# Side-chain replacements in a nanobody against V-type ATP synthase subunit F

Target, subunit F from Candidatus Desantisbacteria: MNKVAVIGVESSVLVFKFLNVDVFPVKDARGCVEVLRKIIGKYSIIFIDELFIDEASSLISESDRDIAMTIIPLPLQGRSSGNAVKRIKDFIRKAMGISVS

Starting nanobody (VHH): EVQLVESGGGLVQPGGSLRLSCTASGMPIFIIRMGWYRQAPGNQRELAATINRRGSTNYADSVKGRFTISRDKNTVYLQMNSLKPEDTAVYYCHLKAFGRSYRLGDYWGQGTQVTVSS

Modelled complex:
Amino acid sequence: MNKVAVIGVESSVLVFKFLNVDVFPVKDARGCVEVLRKIIGKYSIIFIDELFIDEASSLISESDRDIAMTIIPLPLQGRSSGNAVKRIKDFIRKAMGISVS
Amino acid sequence: EVQLVESGGGLVQPGGSLRLSCTASGMPIFIIRMGWYRQAPGNQRELAATINRRGSTNYADSVKGRFTISRDKNTVYLQMNSLKPEDTAVYYCHLKAFGRSYRLGDYWGQGTQVTVSS
Repeated sequence: MNKVAVIGVESSVLVFKFLNVDVFPVKDARGCVEVLRKIIGKYSIIFIDELFIDEASSLISESDRDIAMTIIPLPLQGRSSGNAVKRIKDFIRKAMGISVS
Repeated sequence: EVQLVESGGGLVQPGGSLRLSCTASGMPIFIIRMGWYRQAPGNQRELAATINRRGSTNYADSVKGRFTISRDKNTVYLQMNSLKPEDTAVYYCHLKAFGRSYRLGDYWGQGTQVTVSS
């Protein structure tokens, strides 16, 4: 079963609860890394707010094991939630083809 | 596939300046960090300078105040001033990025020779 998660600042990620994804609101980059450490390997796709990706990159590199998992940085700040929703739907469609492999 | 093209190396006298440039092509999806590493003969490759997406820079102590890293989209620059013989090395462009497969990877240029001799 393909599971999808989104990690980001609460105000930016609550709209994604209307999609079939697990939402992980965090306050800062440290919170993002802590959540990622707990959920890495449990999801087929993890979307991470671009705001936190620099700090998360070491953990992402360390978890490069032979598991089918895709981590996708997204610009979750300040834009129309409709555009962000469309982009996540498009990424899930593409990544589901990739995650099977 | 991500490709890095370096330019700007060469021979210069002590106290001189060189400007290295490196352009990433091959459609990286998301660049986290760009930088320059260097390797003198007989030594391990070492960090010279990095710049992240927010413009935050990091320098080796041996080059602070003399080298300045900057970026413009997919191109990273290293301005090298007050060059010393100990700066002689092959300089490698480095990119940490998500590529087309959504995997975080490290990408390296072929290297450009910088020689500082009197």

The site combines a helical stretch of the target, from E50 to D64, with a strand running from T70 to P73. It offers acidic side chains (E50, D54, E55, D64) beside nonpolar ones (I53, I60, I72, P73). Numbering is sequential along each chain and follows no antibody scheme. All structures and binding outcomes here are computed predictions, not experimental measurements.

Each variant is built on the current lead, the best design so far, and compared with it. Replacements always refer to the nanobody.

## R103P

Binding-wise, the R103P variant is predicted to be impaired. In the starting design, R103 of CDR3 lies against target D64 and forms a salt bridge with it. With proline there, the nanobody cannot be placed reliably. Proline removes the charge and also restricts the backbone, and either could contribute. The starting design remains the lead.

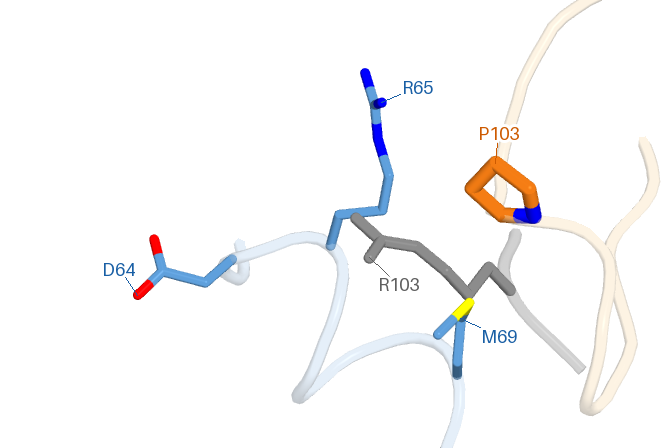
R103P near target D64, R65 and M69, with the old side chain gray, the new one orange and target residues blue. In every panel, a dashed line is a polar contact in that particular model; some don't hold up in repeat predictions, and the text doesn't count them.

## R54N

Introducing R54N decreases the predicted affinity for the target. Nanobody R54, in CDR2, forms a hydrogen bond to the backbone of target L51 and a salt bridge with E55. The variant has no dependable pose, plausibly because the shorter, neutral asparagine cannot reproduce that pairing. R54 stays.

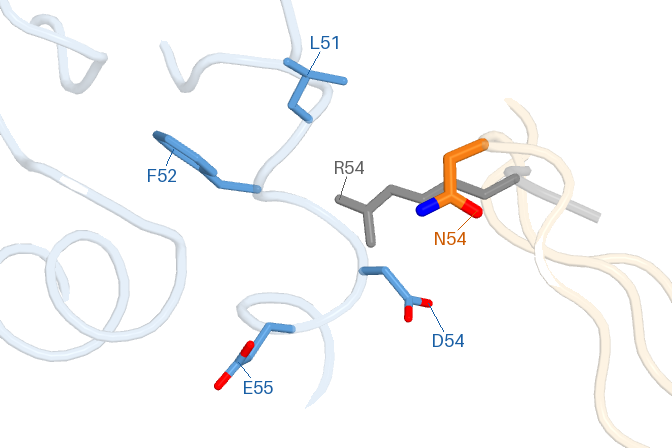
R54N beside target L51, F52, D54 and E55.

## I32V and Y102W

Together, I32V and Y102W probably improve binding, according to the prediction. In CDR1, I32 rests against target D54, while the smaller valine touches both I53 and D54. In CDR3, Y102 covers target T70 and I72, and tryptophan extends that coverage to P73. Nanobody R33 also gains a salt bridge with target D54 and a hydrogen bond to S57.

A broader ring suits the largely nonpolar strand, and valine may let CDR1 settle closer, but neither replacement is tested alone. Both enter the current lead.

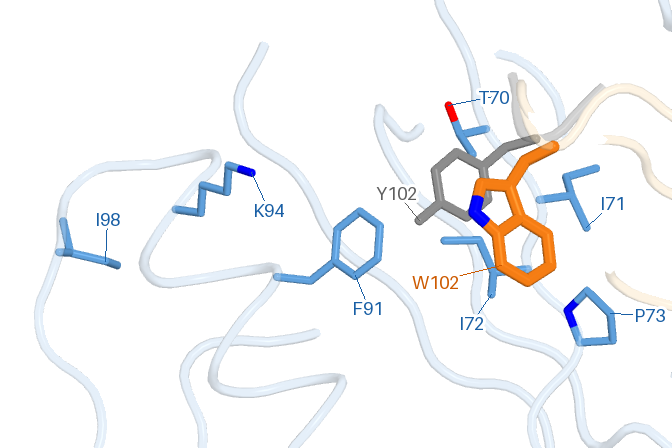
Y102W with target T70 to P73, F91, K94 and I98.

## R33S

R33S seems to diminish the computed affinity. Serine keeps no lasting hold on the target, so the CDR1 arginine's bonds to target D54 and S57 disappear. Nanobody V32 also loses target I53 and D54, and nanobody K96 loses its hydrogen bond to S61. This wider loosening suggests that R33 helps seat its neighbors against the helix. It is retained.

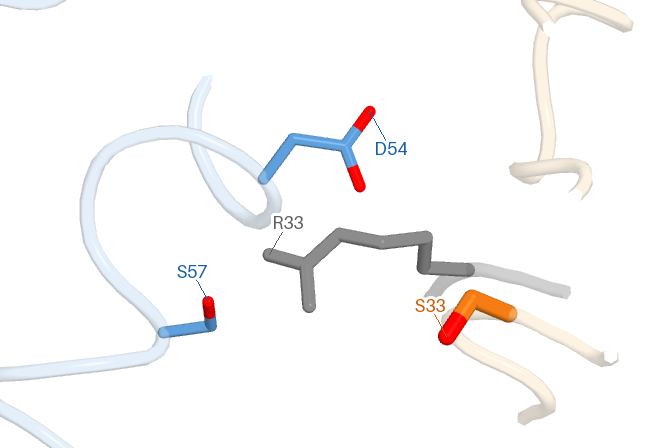
R33S facing target D54 and S57.

## V32L and R54W

The combination of V32L and R54W is predicted to disfavor binding, and the nanobody adopts a different pose. Leucine meets target I72, whereas valine sits against I53 and D54. Tryptophan lies on target P73, abandoning the arginine's bonds to L51 and E55.

Both enlarged or more hydrophobic side chains end up on the strand, which suggests that new nonpolar contacts do not make up for the original arrangement on the helix. Their separate effects are unknown, and neither is kept.

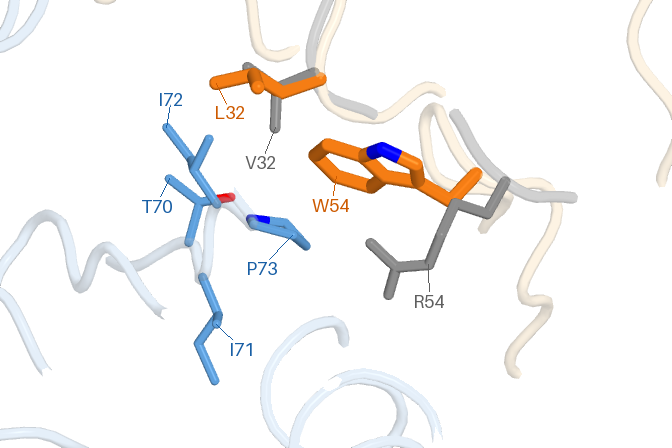
R54W and V32L near target T70 to P73, with the old binder laid onto the new pose.

## F98S

The F98S variant is predicted to be severely impaired in binding. F98 of CDR3 nestles against target I53 and P73, spanning helix and strand. With serine, no trustworthy pose emerges. A small polar side chain presumably leaves this hydrophobic patch unfilled. The current lead keeps F98.

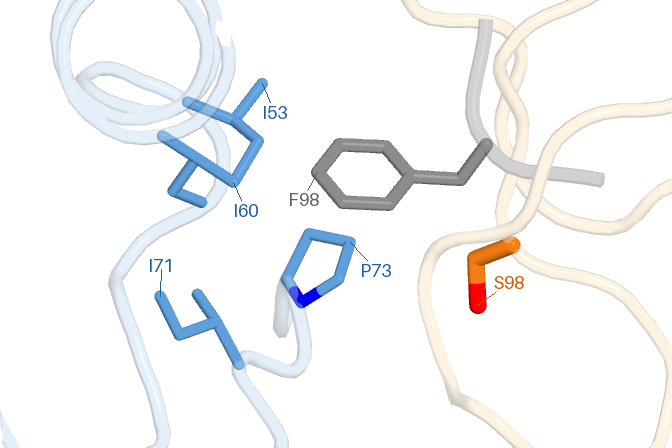
F98S with target I53, I60, I71 and P73.

## F30V and L104S

Introducing F30V and L104S greatly decreases the predicted affinity. F30 in CDR1 covers target E50, I53 and P73, while L104 in CDR3 leans on target S57 and I60. The variant's placement is too uncertain to assign new contacts. Both replacements remove nonpolar bulk, a likely cause of the loss, though its division between them is unresolved. Both are discarded.

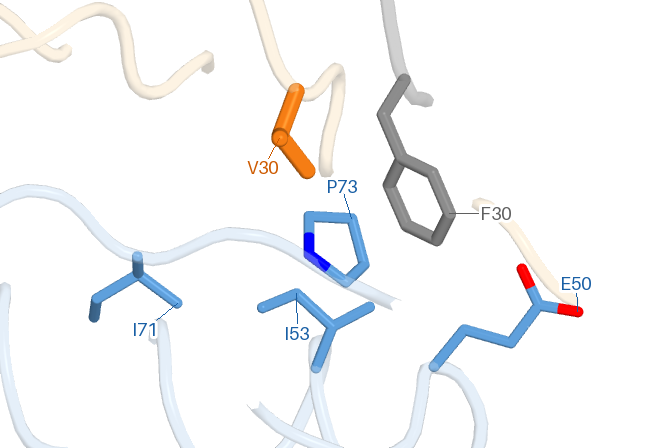
F30V with target E50, I53, I71 and P73.

## R54Q and L104F

R54Q with L104F probably impairs binding by a large margin in the prediction. No reliable complex is obtained. Glutamine lacks the charge that nanobody R54 offers target E55, and a rigid phenyl ring may fit poorly where leucine meets target S57 and I60. Since R54N is unfavorable by itself, the loss cannot simply be assigned to L104F. The current lead stands.

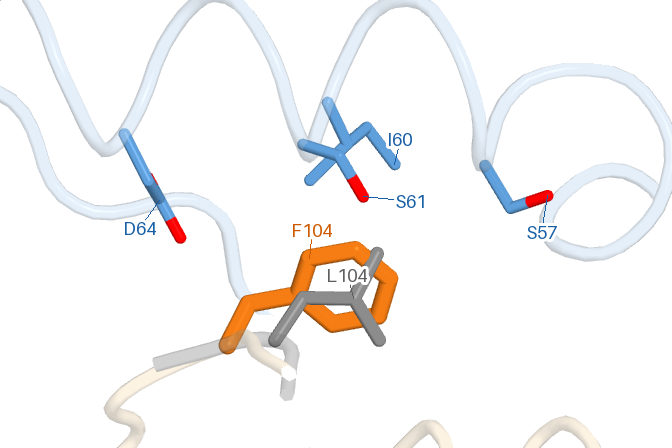
L104F beside target S57, I60, S61 and D64.

## N52L and R54N

N52L with R54N seems to diminish the modelled affinity. N52 in CDR2 sits against target D54 and hydrogen bonds to it, whereas leucine only grazes it. The new nanobody N54 makes a backbone hydrogen bond to target D54, in place of the arginine's bonds to L51 and E55.

Nanobody L104 gains contact with target S61, but V32 and R33 lose their interactions with target D54, and F98 leaves target I53. The acidic part of the helix appears to prefer polar and positive partners, although the cost of N52L alone is unknown. Neither replacement is carried forward.

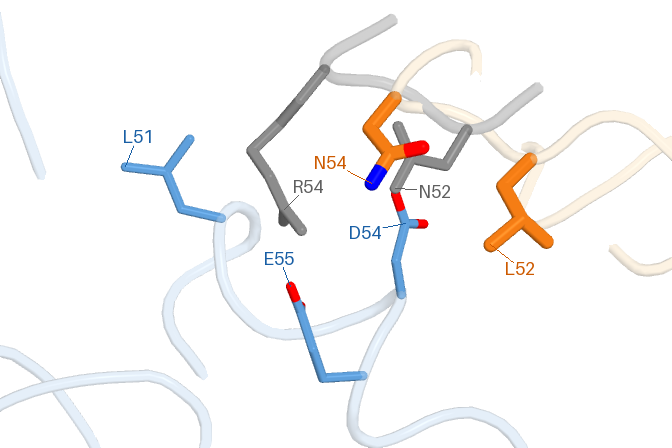
R54N and N52L with target L51, D54 and E55.

## F30R

F30R, within CDR1, is predicted to strongly disfavor binding. The phenyl ring's contacts with target E50, I53 and P73 give way to an unresolved pose. Although target E50 might seem an inviting partner for arginine, I53 and P73 are nonpolar. Consistent with the variant containing F30V, this position appears to need a large hydrophobic face. F30 stays.

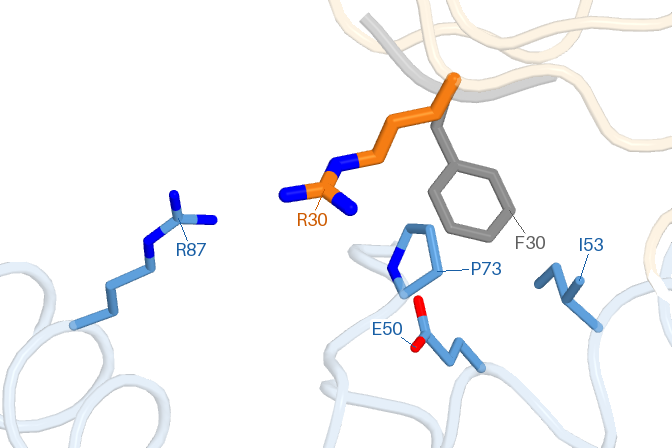
F30R near target E50, I53, P73 and R87, with the variant laid onto the earlier design's pose.

## G99N

For binding, the G99N variant is predicted to be improved. Neither glycine nor asparagine at this CDR3 position touches the target consistently, and nanobody K96 loses its hydrogen bond to target S61. The contacts therefore do not explain the gain. Replacing a flexible glycine might steady the loop next to F98, but that is conjecture. G99N joins the current lead.

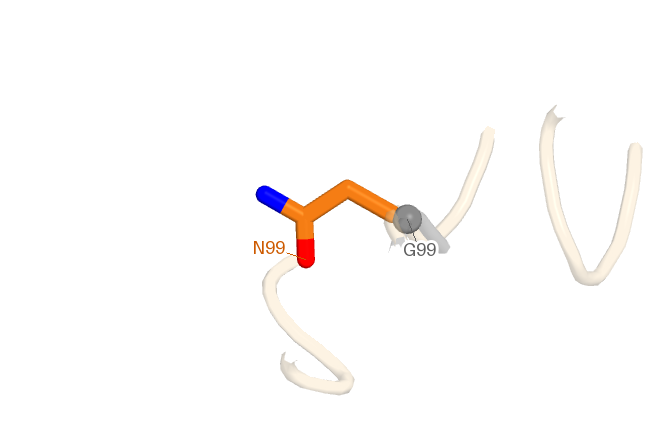
G99N, with no target residue close enough to be drawn.

## W102I and L104Y

Introducing W102I and L104Y sharply decreases the computed affinity. In the current lead, W102 spreads across target T70, I72, P73 and F91, and L104 touches S57 and I60. The variant has no credible docked arrangement. Isoleucine offers much less surface than tryptophan, while tyrosine may crowd the helix. Either could be responsible, and both are dropped.

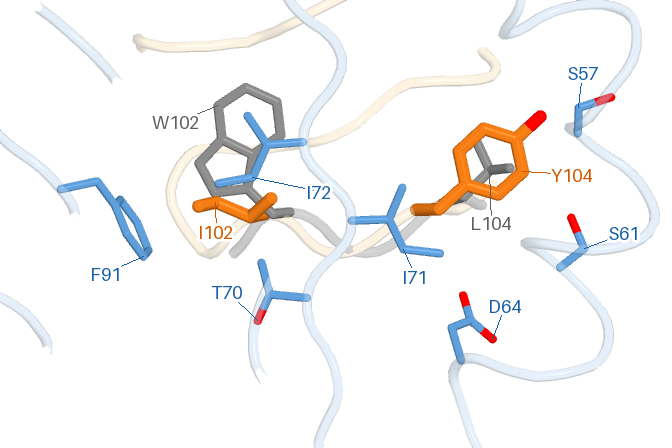
W102I and L104Y with target S57, S61, D64, T70 to I72 and F91.

## R53S

R53S probably makes little difference to predicted binding. R53 in CDR2 forms a salt bridge with target E50, while serine only brushes E50 and I53. This bridge appears dispensable, perhaps because its attraction is offset by the cost of immobilizing arginine and shedding water. With no clear gain, the current lead is unchanged.

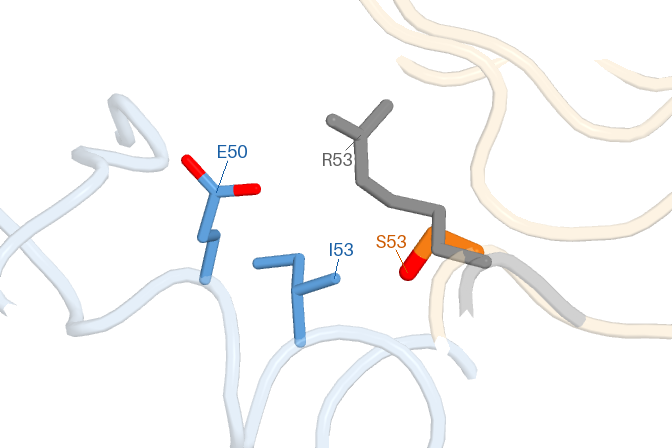
R53S beside target E50 and I53.

## R103L

R103L seems to diminish the predicted affinity. In the current lead, R103 no longer bridges to target D64 and only skims D66 and I67. Leucine instead rests against target R65. These contacts explain the loss poorly. As with proline, a positive charge is removed near acidic target residues, which could matter even without a stable bridge. R103 is retained.

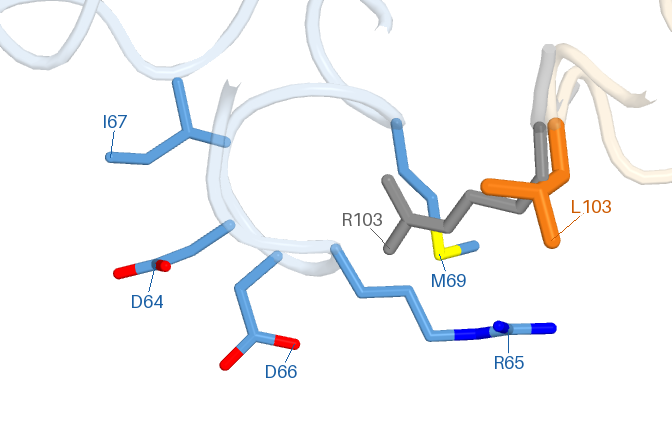
R103L near target D64 to I67 and M69.

## F98Y

F98Y, within CDR3, disfavors binding in the prediction. Tyrosine preserves the ring's contacts with target I53 and P73 and adds a hydrogen bond to the backbone of I71. However, nanobody W102 loses target T70, and nanobody R103 comes close to the similarly charged target R65. Accommodating the hydroxyl may shift the loop at a cost greater than the new bond repays. F98 stays.

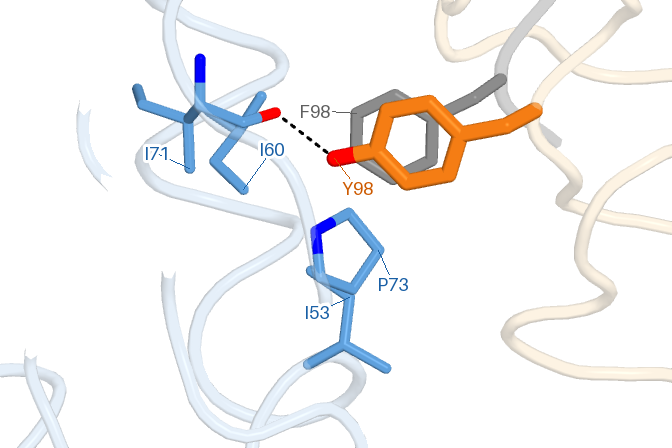
F98Y with target I53, I60, I71 and P73.

## I29A and R53S

Binding-wise, the variant carrying I29A and R53S is predicted to be improved. Position 29 in CDR1 makes no persistent target contact as either isoleucine or alanine. S53 again trades the salt bridge with target E50 for glancing contact with E50 and I53.

Because R53S alone is about neutral on the same lead, the gain points to I29A or to the combination. The contacts do not reveal why, though an indirect effect on neighboring F30 is conceivable. Both replacements are kept.

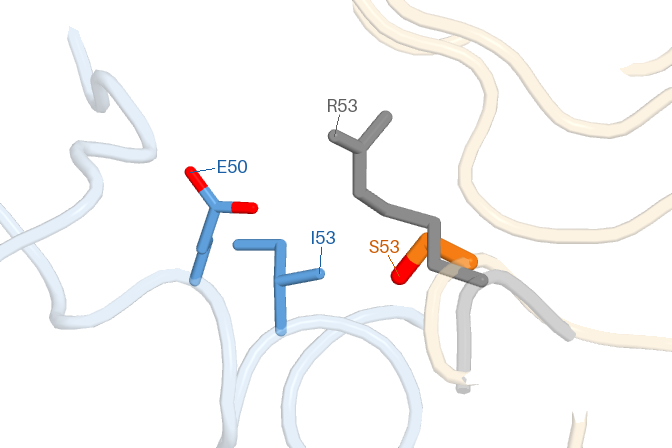
R53S with target E50 and I53.

## The resulting design

The best design overall carries I29A, I32V, R53S, G99N and Y102W. It is predicted to bind far better than the starting nanobody, with moderate confidence in the modelled interface.

Final sequence: EVQLVESGGGLVQPGGSLRLSCTASGMPAFIVRMGWYRQAPGNQRELAATINSRGSTNYADSVKGRFTISRDKNTVYLQMNSLKPEDTAVYYCHLKAFNRSWRLGDYWGQGTQVTVSS

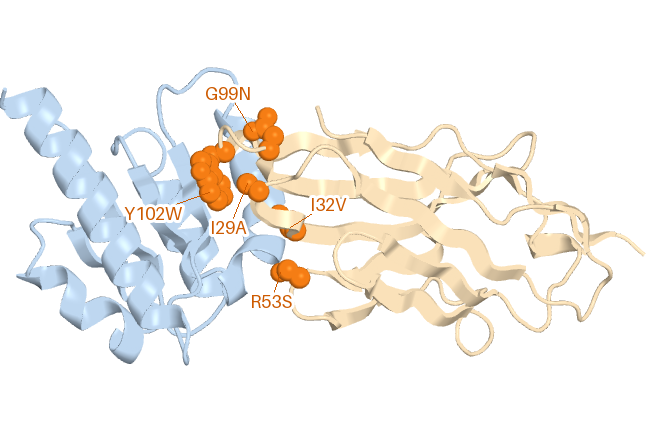
The whole final complex, with the target pale blue, the binder pale orange and side chains that differ from the start as orange spheres.

## What this target wants from a binder

The predictions favor hydrophobic coverage where helix and strand meet. Nanobody F30 and F98 both present phenyl rings to target I53 and P73, and single replacements argue against charge at position 30 and against serine or even tyrosine at 98. The favored design also places a broad tryptophan at 102 over target T70, I72 and P73, a compact valine at 32 against I53 and D54, and leucine at 104 against S57 and I60. Evidence for these positions comes only from paired replacements, and every pair that changes L104 fares much worse.

On the acidic helix, the predictions favor specific polar partners: nanobody R33 and N52 for target D54, and nanobody R54 for target E55 and the L51 backbone. Arginine is also preferred to proline or leucine at 103, whereas the bridge from position 53 to target E50 is expendable. Asparagine at 99 and, alongside S53, alanine at 29 are favored without steady target contact. The changes to avoid are those that shrink the aromatic core, remove the arginines serving D54 and E55, or add a contact at the expense of neighboring ones.